# Refining a minibinder against a Rep family protein

The target is a Rep family protein from Microbacteriaceae, or possibly one domain of it: MGAPEETRPQGTTGLEEFESGRPRRFQVASQTLTRDLIADALDRPNVVRFAAIVHDKDPGVRTHSHVVLELNDGRTLQTVANMLRVPLVLVRSVVGKRGDTHSFARAVRYLTHESPTEQAKGKYRYPDAEVFASAGYEWRAEIDALSARGGFLPPLLERLKLQVFSGERSAHTVREEHPYLYLRHAAAFDSLEKRFMTEFATAAQREVRLEEMRRRAAARG

The starting design is a 64-residue helical minibinder: SDLDLVLFIIQVDDNPDFYRYMKKRLKKVLKNGDLSSSDKKKIKKIIKYLKELIKDYKKEEEER

Structure prediction before any mutation:
Amino acid sequence: MGAPEETRPQGTTGLEEFESGRPRRFQVASQTLTRDLIADALDRPNVVRFAAIVHDKDPGVRTHSHVVLELNDGRTLQTVANMLRVPLVLVRSVVGKRGDTHSFARAVRYLTHESPTEQAKGKYRYPDAEVFASAGYEWRAEIDALSARGGFLPPLLERLKLQVFSGERSAHTVREEHPYLYLRHAAAFDSLEKRFMTEFATAAQREVRLEEMRRRAAARG
Amino acid sequence: SDLDLVLFIIQVDDNPDFYRYMKKRLKKVLKNGDLSSSDKKKIKKIIKYLKELIKDYKKEEEER
């Protein structure tokens, strides 16, 4: 009497692999993958490179891992799901718009939550040291080099967010110069300015902004 | 369940290509699935949420 109990032959919702291609580049998010499981699964000759992280400091979110990997040849999503021992639904190809040569680096940049868009959502910025990668993959240097060349240069909205996050432009200036964009994205601009003021601004920079605010209030006065 | 995993990915990954892919797939499951009333309701809510996320992302692209 050792036969397995009833086996259900179906996926619970029918969320089988939808993508039919054989990409070379993949990203995975998983609640079951640990650092050791990822490193062990991807220590293989056909893995060209990977970068991964454990996210355990996201408010209101269970601990999970992100993995970005490239294989030496095209494979199905199911092949990667089997390699990592994760459900197929968690595996996606790394794709960009046609002609986008930076989609892999963009996926790796996401691992730390470093982009202004993610910071505006209040996400924890993971230290670079928490990222682990395949031997010889200088992921930080690649991202920094592409950033310096404008490889991640975003549309106007993202450029304005970067300027507010760096302190180059106040949220008030964005409102004055781009009122429609500001109205649509005010929470993000205000959050980025708050993050700049509390986390990065020097005392001199804070005083300049406070003086501007006092001057504006007096002028209404 | 696979629906719980979908919600997990939406929560931890801000990717409009995933949102479009998953919306399309979930619509197929609604058409072809032998689903409980509870599962149908949950899938419809996820599709609505995905539509809103896609809409917000398209507006950001239009502002460039």
């Amino acid at each position: 009497m050792g036969a397995p109990e009833e086996t259900r032959p179906q996926g619970t919702t029918g969320l089988e692999e939808f993508e039919s291609g054989r990409p070379r580049r993949f990203q995975v998010a998983s609640q079951t993958l640990t650092r050791d499981l990822i490193a062990d699964a991807l220590d293989r000759p056909n893995v060209v490179r990977f970068a991964a992280i454990v996210h355990d400091k996201d408010p209101g979110v269970r601990t999970h891992s992100h993995v970005v990997l490239e294989l030496n040849d095209g494979r199905t999503l199911q092949t990667v799901a089997n390699m990592l021992r994760v459900p197929l639904v968690l595996v996606r190809s790394v794709v960009g718009k046609r002609g986008d040569t930076h989609s892999f680096a963009r996926a790796v940049r996401y691992l730390t939550h470093e982009s202004p868009t993610e910071q505006a959502k209040g996400k924890y910025r993971y230290p670079d040291a928490e990222v682990f990668a395949s031997a010889g993959y200088e992921w930080r240097a690649e991202i920094d080099a592409l950033s310096a060349r404008g490889g991640f240069l975003p549309p106007l909205l993202e450029r304005l967010k970067l300027q507010v996050f760096s302190g180059e432009r106040s949220a008030h200036t964005v409102r004055e110069e781009h009122p429609y964009l500001y109205l649509r994205h005010a929470a993000a601009f205000d959050s980025l300015e708050k993050r700049f003021m509390t986390e990065f601004a020097t005392a001199a920079q804070r005083e300049v902004r406070l003086e501007e605010m006092r001057r504006r209030a007096a002028a209404r006065g | 369940s696979d629906l719980d995993l979908v919600l997990f990915i939406i929560q931890v990954d801000d990717n409009p290509d995933f949102y479009r892919y998953m919306k399309k797939r979930l619509k197929k499951v609604l058409k072809n699935g032998d689903l409980s009333s509870s599962d149908k309701k949950k899938i419809k809510k996820i599709i609505k949420y995905l539509k809103e996320l896609i809409k917000d992302y398209k507006k950001e692209e239009e502002e460039r």

Every structure and outcome here is a computational prediction, and none comes from an experiment.

The binder's first helix lays L5, F8 and I9 around target L90 and sets V12 against target H64 and H66. In the following loop, D13 and D14 form salt bridges with target R92 and K121, respectively. The second helix covers target L15 and F18. Each trial changes the incumbent, the best binder so far.

## 1. F18Y

Binder F18 rests against target R92. With tyrosine there, the modelled interface improves, and F18Y is carried forward. Y18 keeps the contact while the binder shifts, so the contacts do not reveal what the hydroxyl adds.

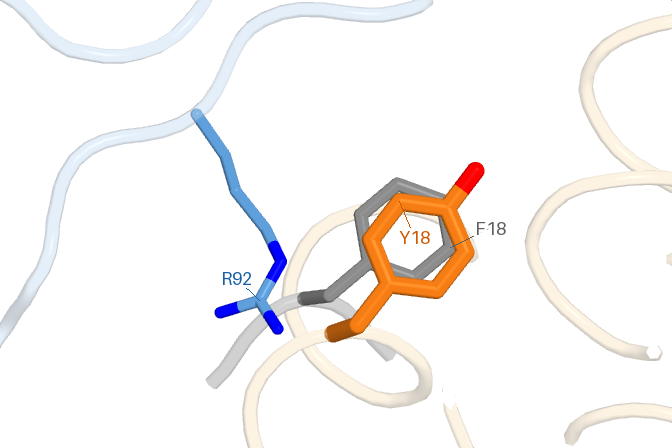
F18Y beside target R92, with the old side chain gray, the new one orange and the target's residues blue. Throughout, dashed lines are the polar contacts of just the one model drawn; the description keeps to bonds found in a majority of the models.

## 2. S1N/D2T/R25H/E63K

Binder S1 has no steady partner, D2 touches target L15 and V89, R25 hydrogen-bonds to the target backbone at L15 and E16, and E63 pairs with target R184. The modelled interface deteriorates. The variant cannot be placed reliably, and no single change can be blamed.

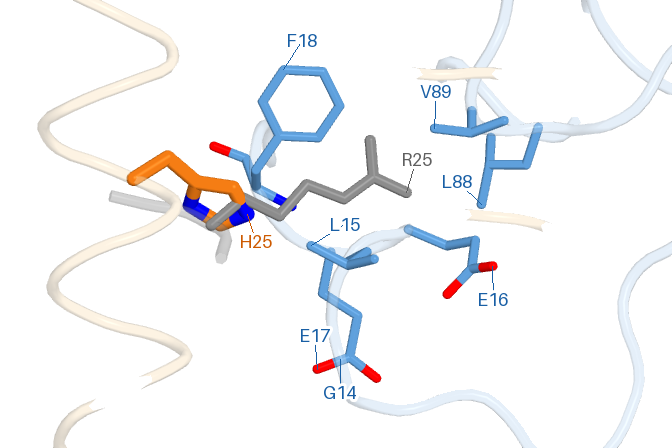
R25H near target L15, E16 and F18.

## 3. V12T/R64Q

Binder V12 sits against target H64 and H66, and the terminal R64 against target P155. The modelled interface deteriorates sharply, leaving the binding geometry uncertain. Threonine may put a hydroxyl where a methyl is preferred, though its effect is not isolated.

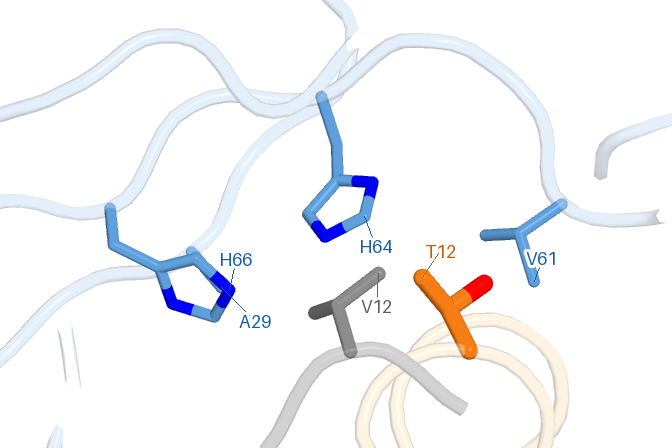
V12T among target A29, V61, H64 and H66.

## 4. V12L/V29F

Two binder valines grow: V12, by the target histidines, and V29, on target L15. The modelled interface deteriorates, and no dependable arrangement emerges. Either larger side chain could be crowding its site.

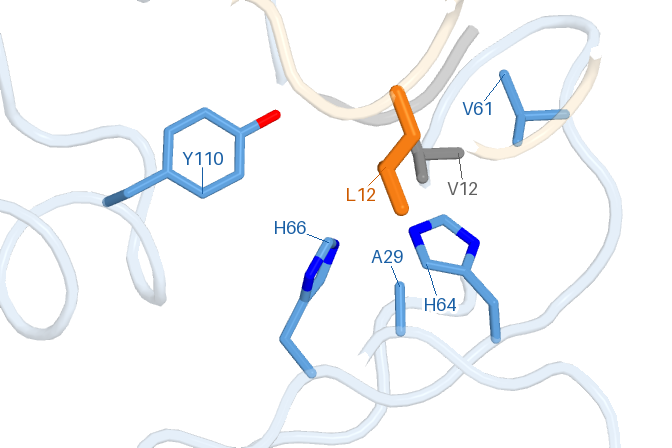
V12L overlaid on the incumbent's pose, near target H64, H66 and Y110.

## 5. V6R

Binder V6 only grazes target L15 and V89. Arginine makes the modelled interface deteriorate markedly, with no trustworthy placement. A long, charged side chain probably fits poorly beside these hydrophobic residues: light contact need not mean spare room.

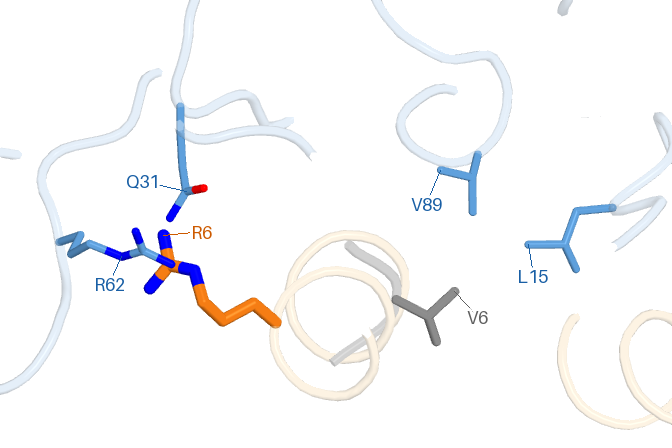
V6R overlaid on the incumbent's pose, near target L15 and V89.

## 6. S1H/V6M/D13Q/R25F

Alongside the binder's free S1 and lightly engaged V6, this trial changes D13, which pairs with target R92, and R25, which bonds to the target backbone. The modelled interface deteriorates greatly. The binder's position becomes unclear, plausibly because glutamine lacks the charge and phenylalanine the hydrogen-bond donors, although the other changes may contribute.

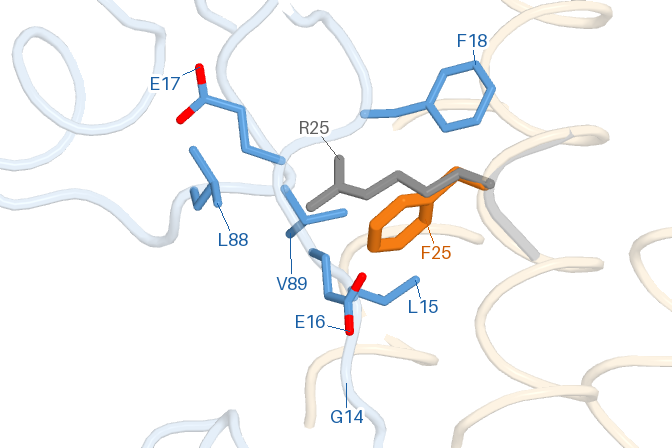
R25F overlaid on the incumbent's pose, near target L15, E16 and F18.

## 7. E63N

Binder E63 touches target L181, forms a salt bridge with R184 and hydrogen-bonds to H185. The modelled interface holds about level, and the incumbent stays. N63 has no lasting partner, the binder shifts, and its L35 leaves target T13. The glutamate's interactions therefore seem dispensable, however convincing they look.

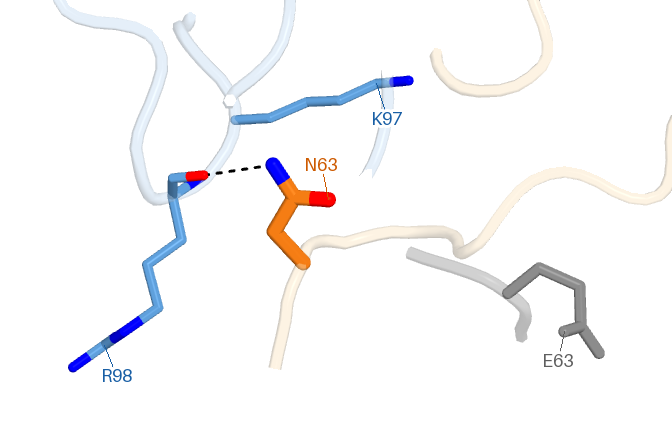
E63N near target K97 and R98, with the incumbent overlaid on the new pose.

## 8. F8Y/D13P/Y21Q/R25A

Binder F8 nestles among target A29, S30, Q31, H64 and L90. D13 pairs with target R92, Y21 touches target F18 and E19, and R25 holds the target backbone. The modelled interface deteriorates severely, without a credible docking geometry. Both helices and the loop between them are altered, so the cause is unresolved.

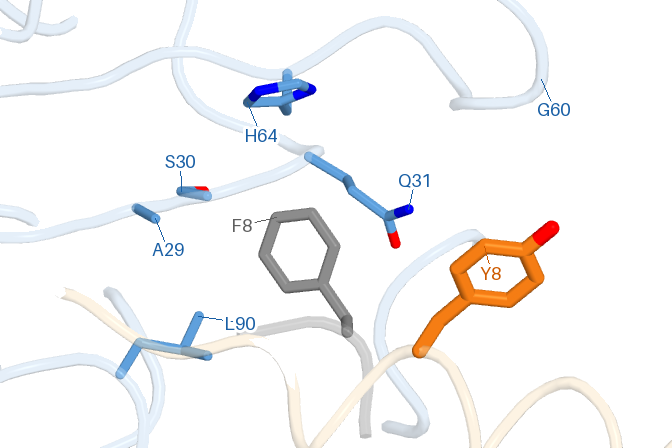
F8Y overlaid on the incumbent's pose, among target A29, Q31, H64 and L90.

## 9. D4Y

Binder D4 makes no consistent target contact. With tyrosine, the modelled interface deteriorates. The ring merely brushes target Q31. One possible cost is losing an aspartate near the helix's start, where negative charge tends to stabilize the fold.

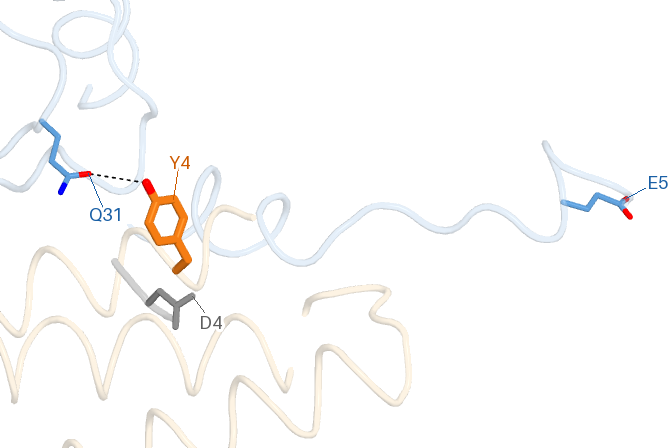
D4Y near target E5 and Q31.

## 10. V12Y

Binder V12, against target H64 and H66, now changes alone. The modelled interface deteriorates steeply, and the binder finds no convincing seat. The ring is probably too large for a site that appears to suit valine's compact, nonpolar shape.

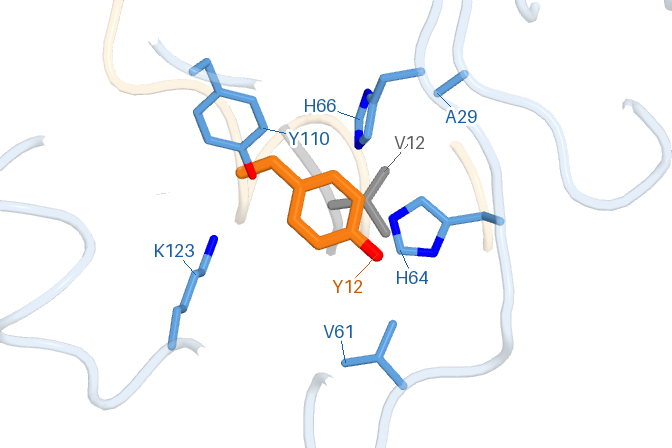
V12Y among target V61, H64, H66 and Y110.

## 11. L5W/E63L

Binder L5 lies on target P87, V89 and L90, while E63 engages target R184 and H185. The modelled interface deteriorates, leaving the pose in doubt. Since position 63 tolerates asparagine, tryptophan's bulk is the likelier cause, though leucine is not tested alone.

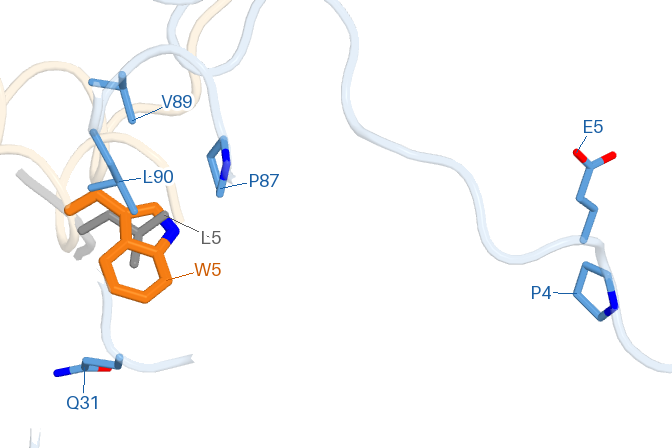
L5W near target P87, V89 and L90.

## 12. R25D

Binder R25 leans on target L15 and F18 and bonds to the backbone of L15 and E16. A large deterioration of the modelled interface follows, with no reliable placement. Aspartate cannot donate those hydrogen bonds and may be repelled by target E16 and E17.

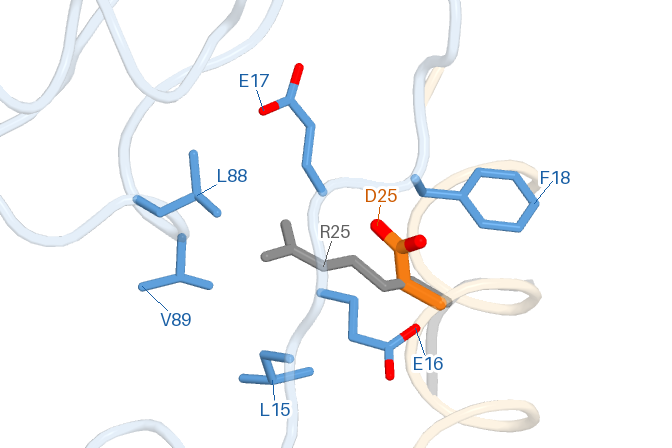
R25D overlaid on the incumbent's pose, near target L15, E16, E17 and F18.

## 13. Y21R/R25Q

Binder Y21 touches target F18 and E19, one helical turn from R25 and its bonds to the target backbone. The modelled interface improves greatly, and both changes join the incumbent.

R21 forms a salt bridge with target E19, while Q25 hydrogen-bonds to the backbone of target G14 and touches E17 and F18. As the binder shifts, I9 reaches target A29 and R92, and V12's backbone bonds to target H66. Binder Q11 loses its bond to target G60, and V29 leaves target L15. The pair plausibly adds a charge match while keeping a hydrogen-bond donor at 25, but neither change can be credited alone.

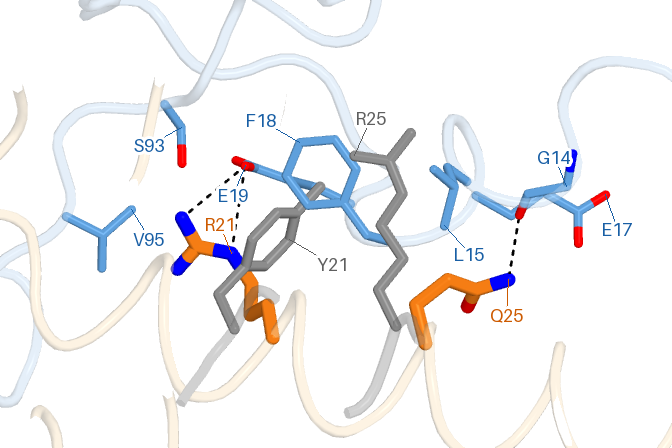
Y21R/R25Q near target G14, E17, F18 and E19.

## 14. L5F/M22W

Binder L5 covers target P87, V89 and L90, and M22 touches target F18. The modelled interface deteriorates. The binder docks differently: F5 takes the site its F8 occupied, and W22 meets target L90 and R92. The larger rings may not fit the earlier arrangement.

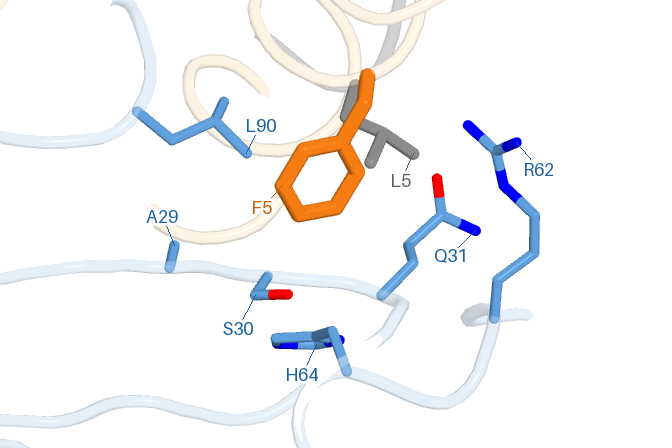
L5F among target A29, Q31, H64 and L90, with the incumbent overlaid on the new pose.

## 15. R20K

Binder R20 has no regular target partner. The modelled interface is essentially unchanged, and the incumbent stands. K20 keeps the positive charge and lies near target K97, apparently at little cost.

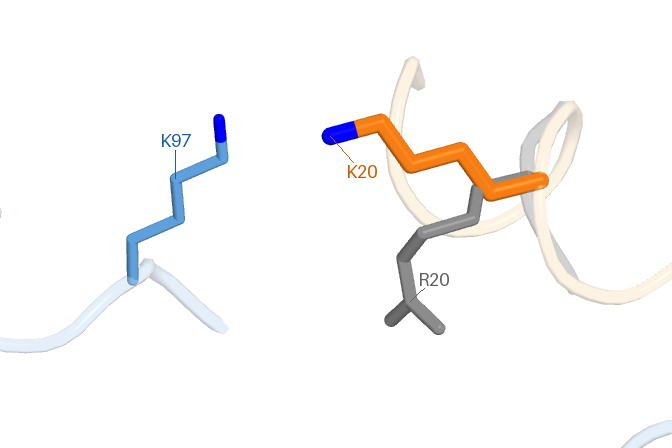
R20K beside target K97.

## 16. N15D/M22R/Y57H/R64Q

Binder N15 hydrogen-bonds to target Q27, M22 touches target F18, Y57 lacks a steady contact, and R64 meets target P154 near the like-charged R106. The modelled interface improves, and all four changes are kept.

D15 forms a salt bridge with target R92. R22 retains target F18 and bonds to the backbone of V89. H57 stays unengaged, while Q64 touches target L153 and P154 without the charge conflict. Elsewhere, binder D14 gains a salt bridge to target K121, though I9 loses target A29 and R92. Better polar matching is a plausible explanation, with individual contributions unknown.

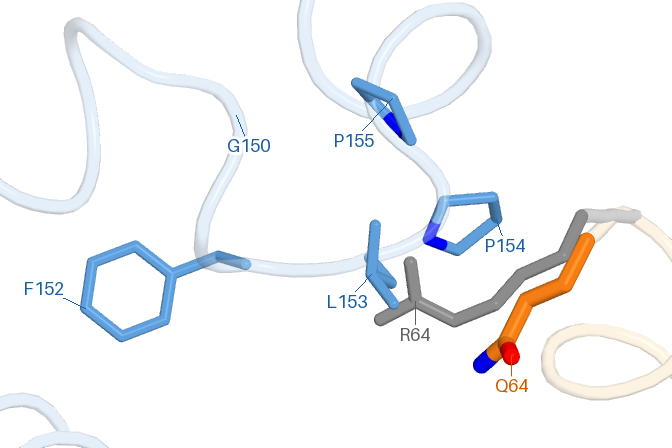
R64Q near target L153, P154 and P155.

## 17. D14L/R22L

Binder D14 pairs with target K121 beside Y110 and the like-charged E118, and R22 bonds to the backbone of target V89. The modelled interface deteriorates heavily. L14 still touches target Y110 and L22 target F18, but both polar links vanish. Hydrophobic contact apparently cannot replace one or both.

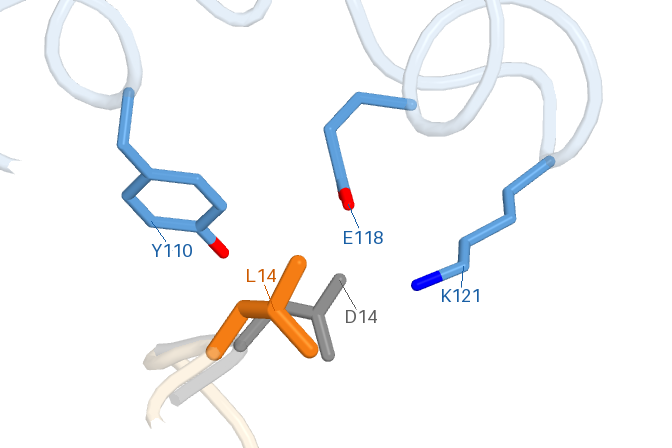
D14L among target Y110, E118 and K121.

## 18. D15Q

Binder D15 forms a salt bridge with target R92. With neutral glutamine, the modelled interface deteriorates. Q15 finds no stable partner, and binder D14 loses target Y110. This single change suggests that aspartate's charge, and perhaps its short reach, matters here.

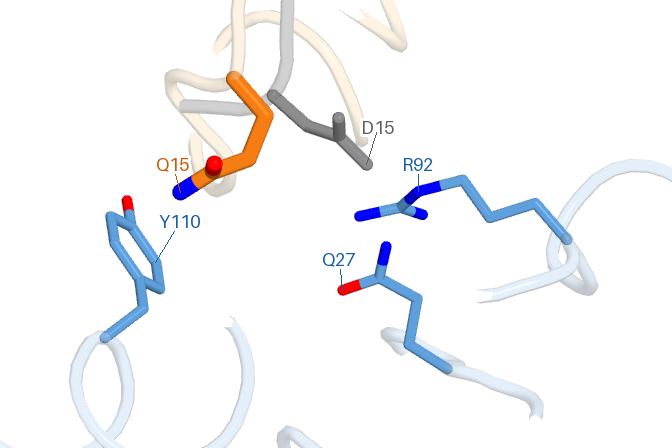
D15Q near target Q27, R92 and Y110.

## The final design and what the target wants

The best design comes from trial 16 and carries N15D/F18Y/Y21R/M22R/R25Q/Y57H/R64Q: SDLDLVLFIIQVDDDPDYYRRRKKQLKKVLKNGDLSSSDKKKIKKIIKYLKELIKDHKKEEEEQ

Its modelled interface is greatly improved over the start and is predicted with confidence.

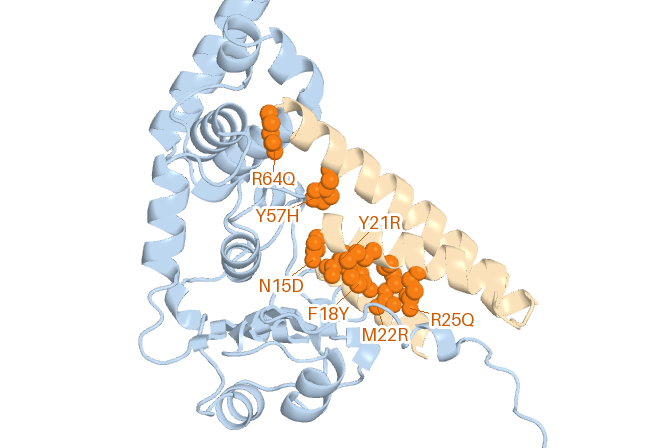
The final complex, with the target pale blue, the binder pale orange and changed side chains as orange spheres.

The predictions favor a closely fitted hydrophobic face on the first helix: L5 on target P87, V89 and L90, F8 among target A29, Q31 and H64, and V12 against target H64 and H66. They disfavor tyrosine at binder positions 4 and 12, arginine at 6 and, less certainly, aromatic rings at 5.

In the loop, they favor acids, with D13 and D15 facing target R92 and D14 facing target K121. On the second helix, they favor Y18 against target R92, R21 paired with target E19, and hydrogen-bond donors at 22 and 25 that reach the target backbone. Aspartate at 25 and leucines at 14 and 22 together are predicted to be costly. The binder's acidic tail meets target K161 and R184, but its E63 seems replaceable, so the predictions give more reason to preserve the first two helices and the loop between them.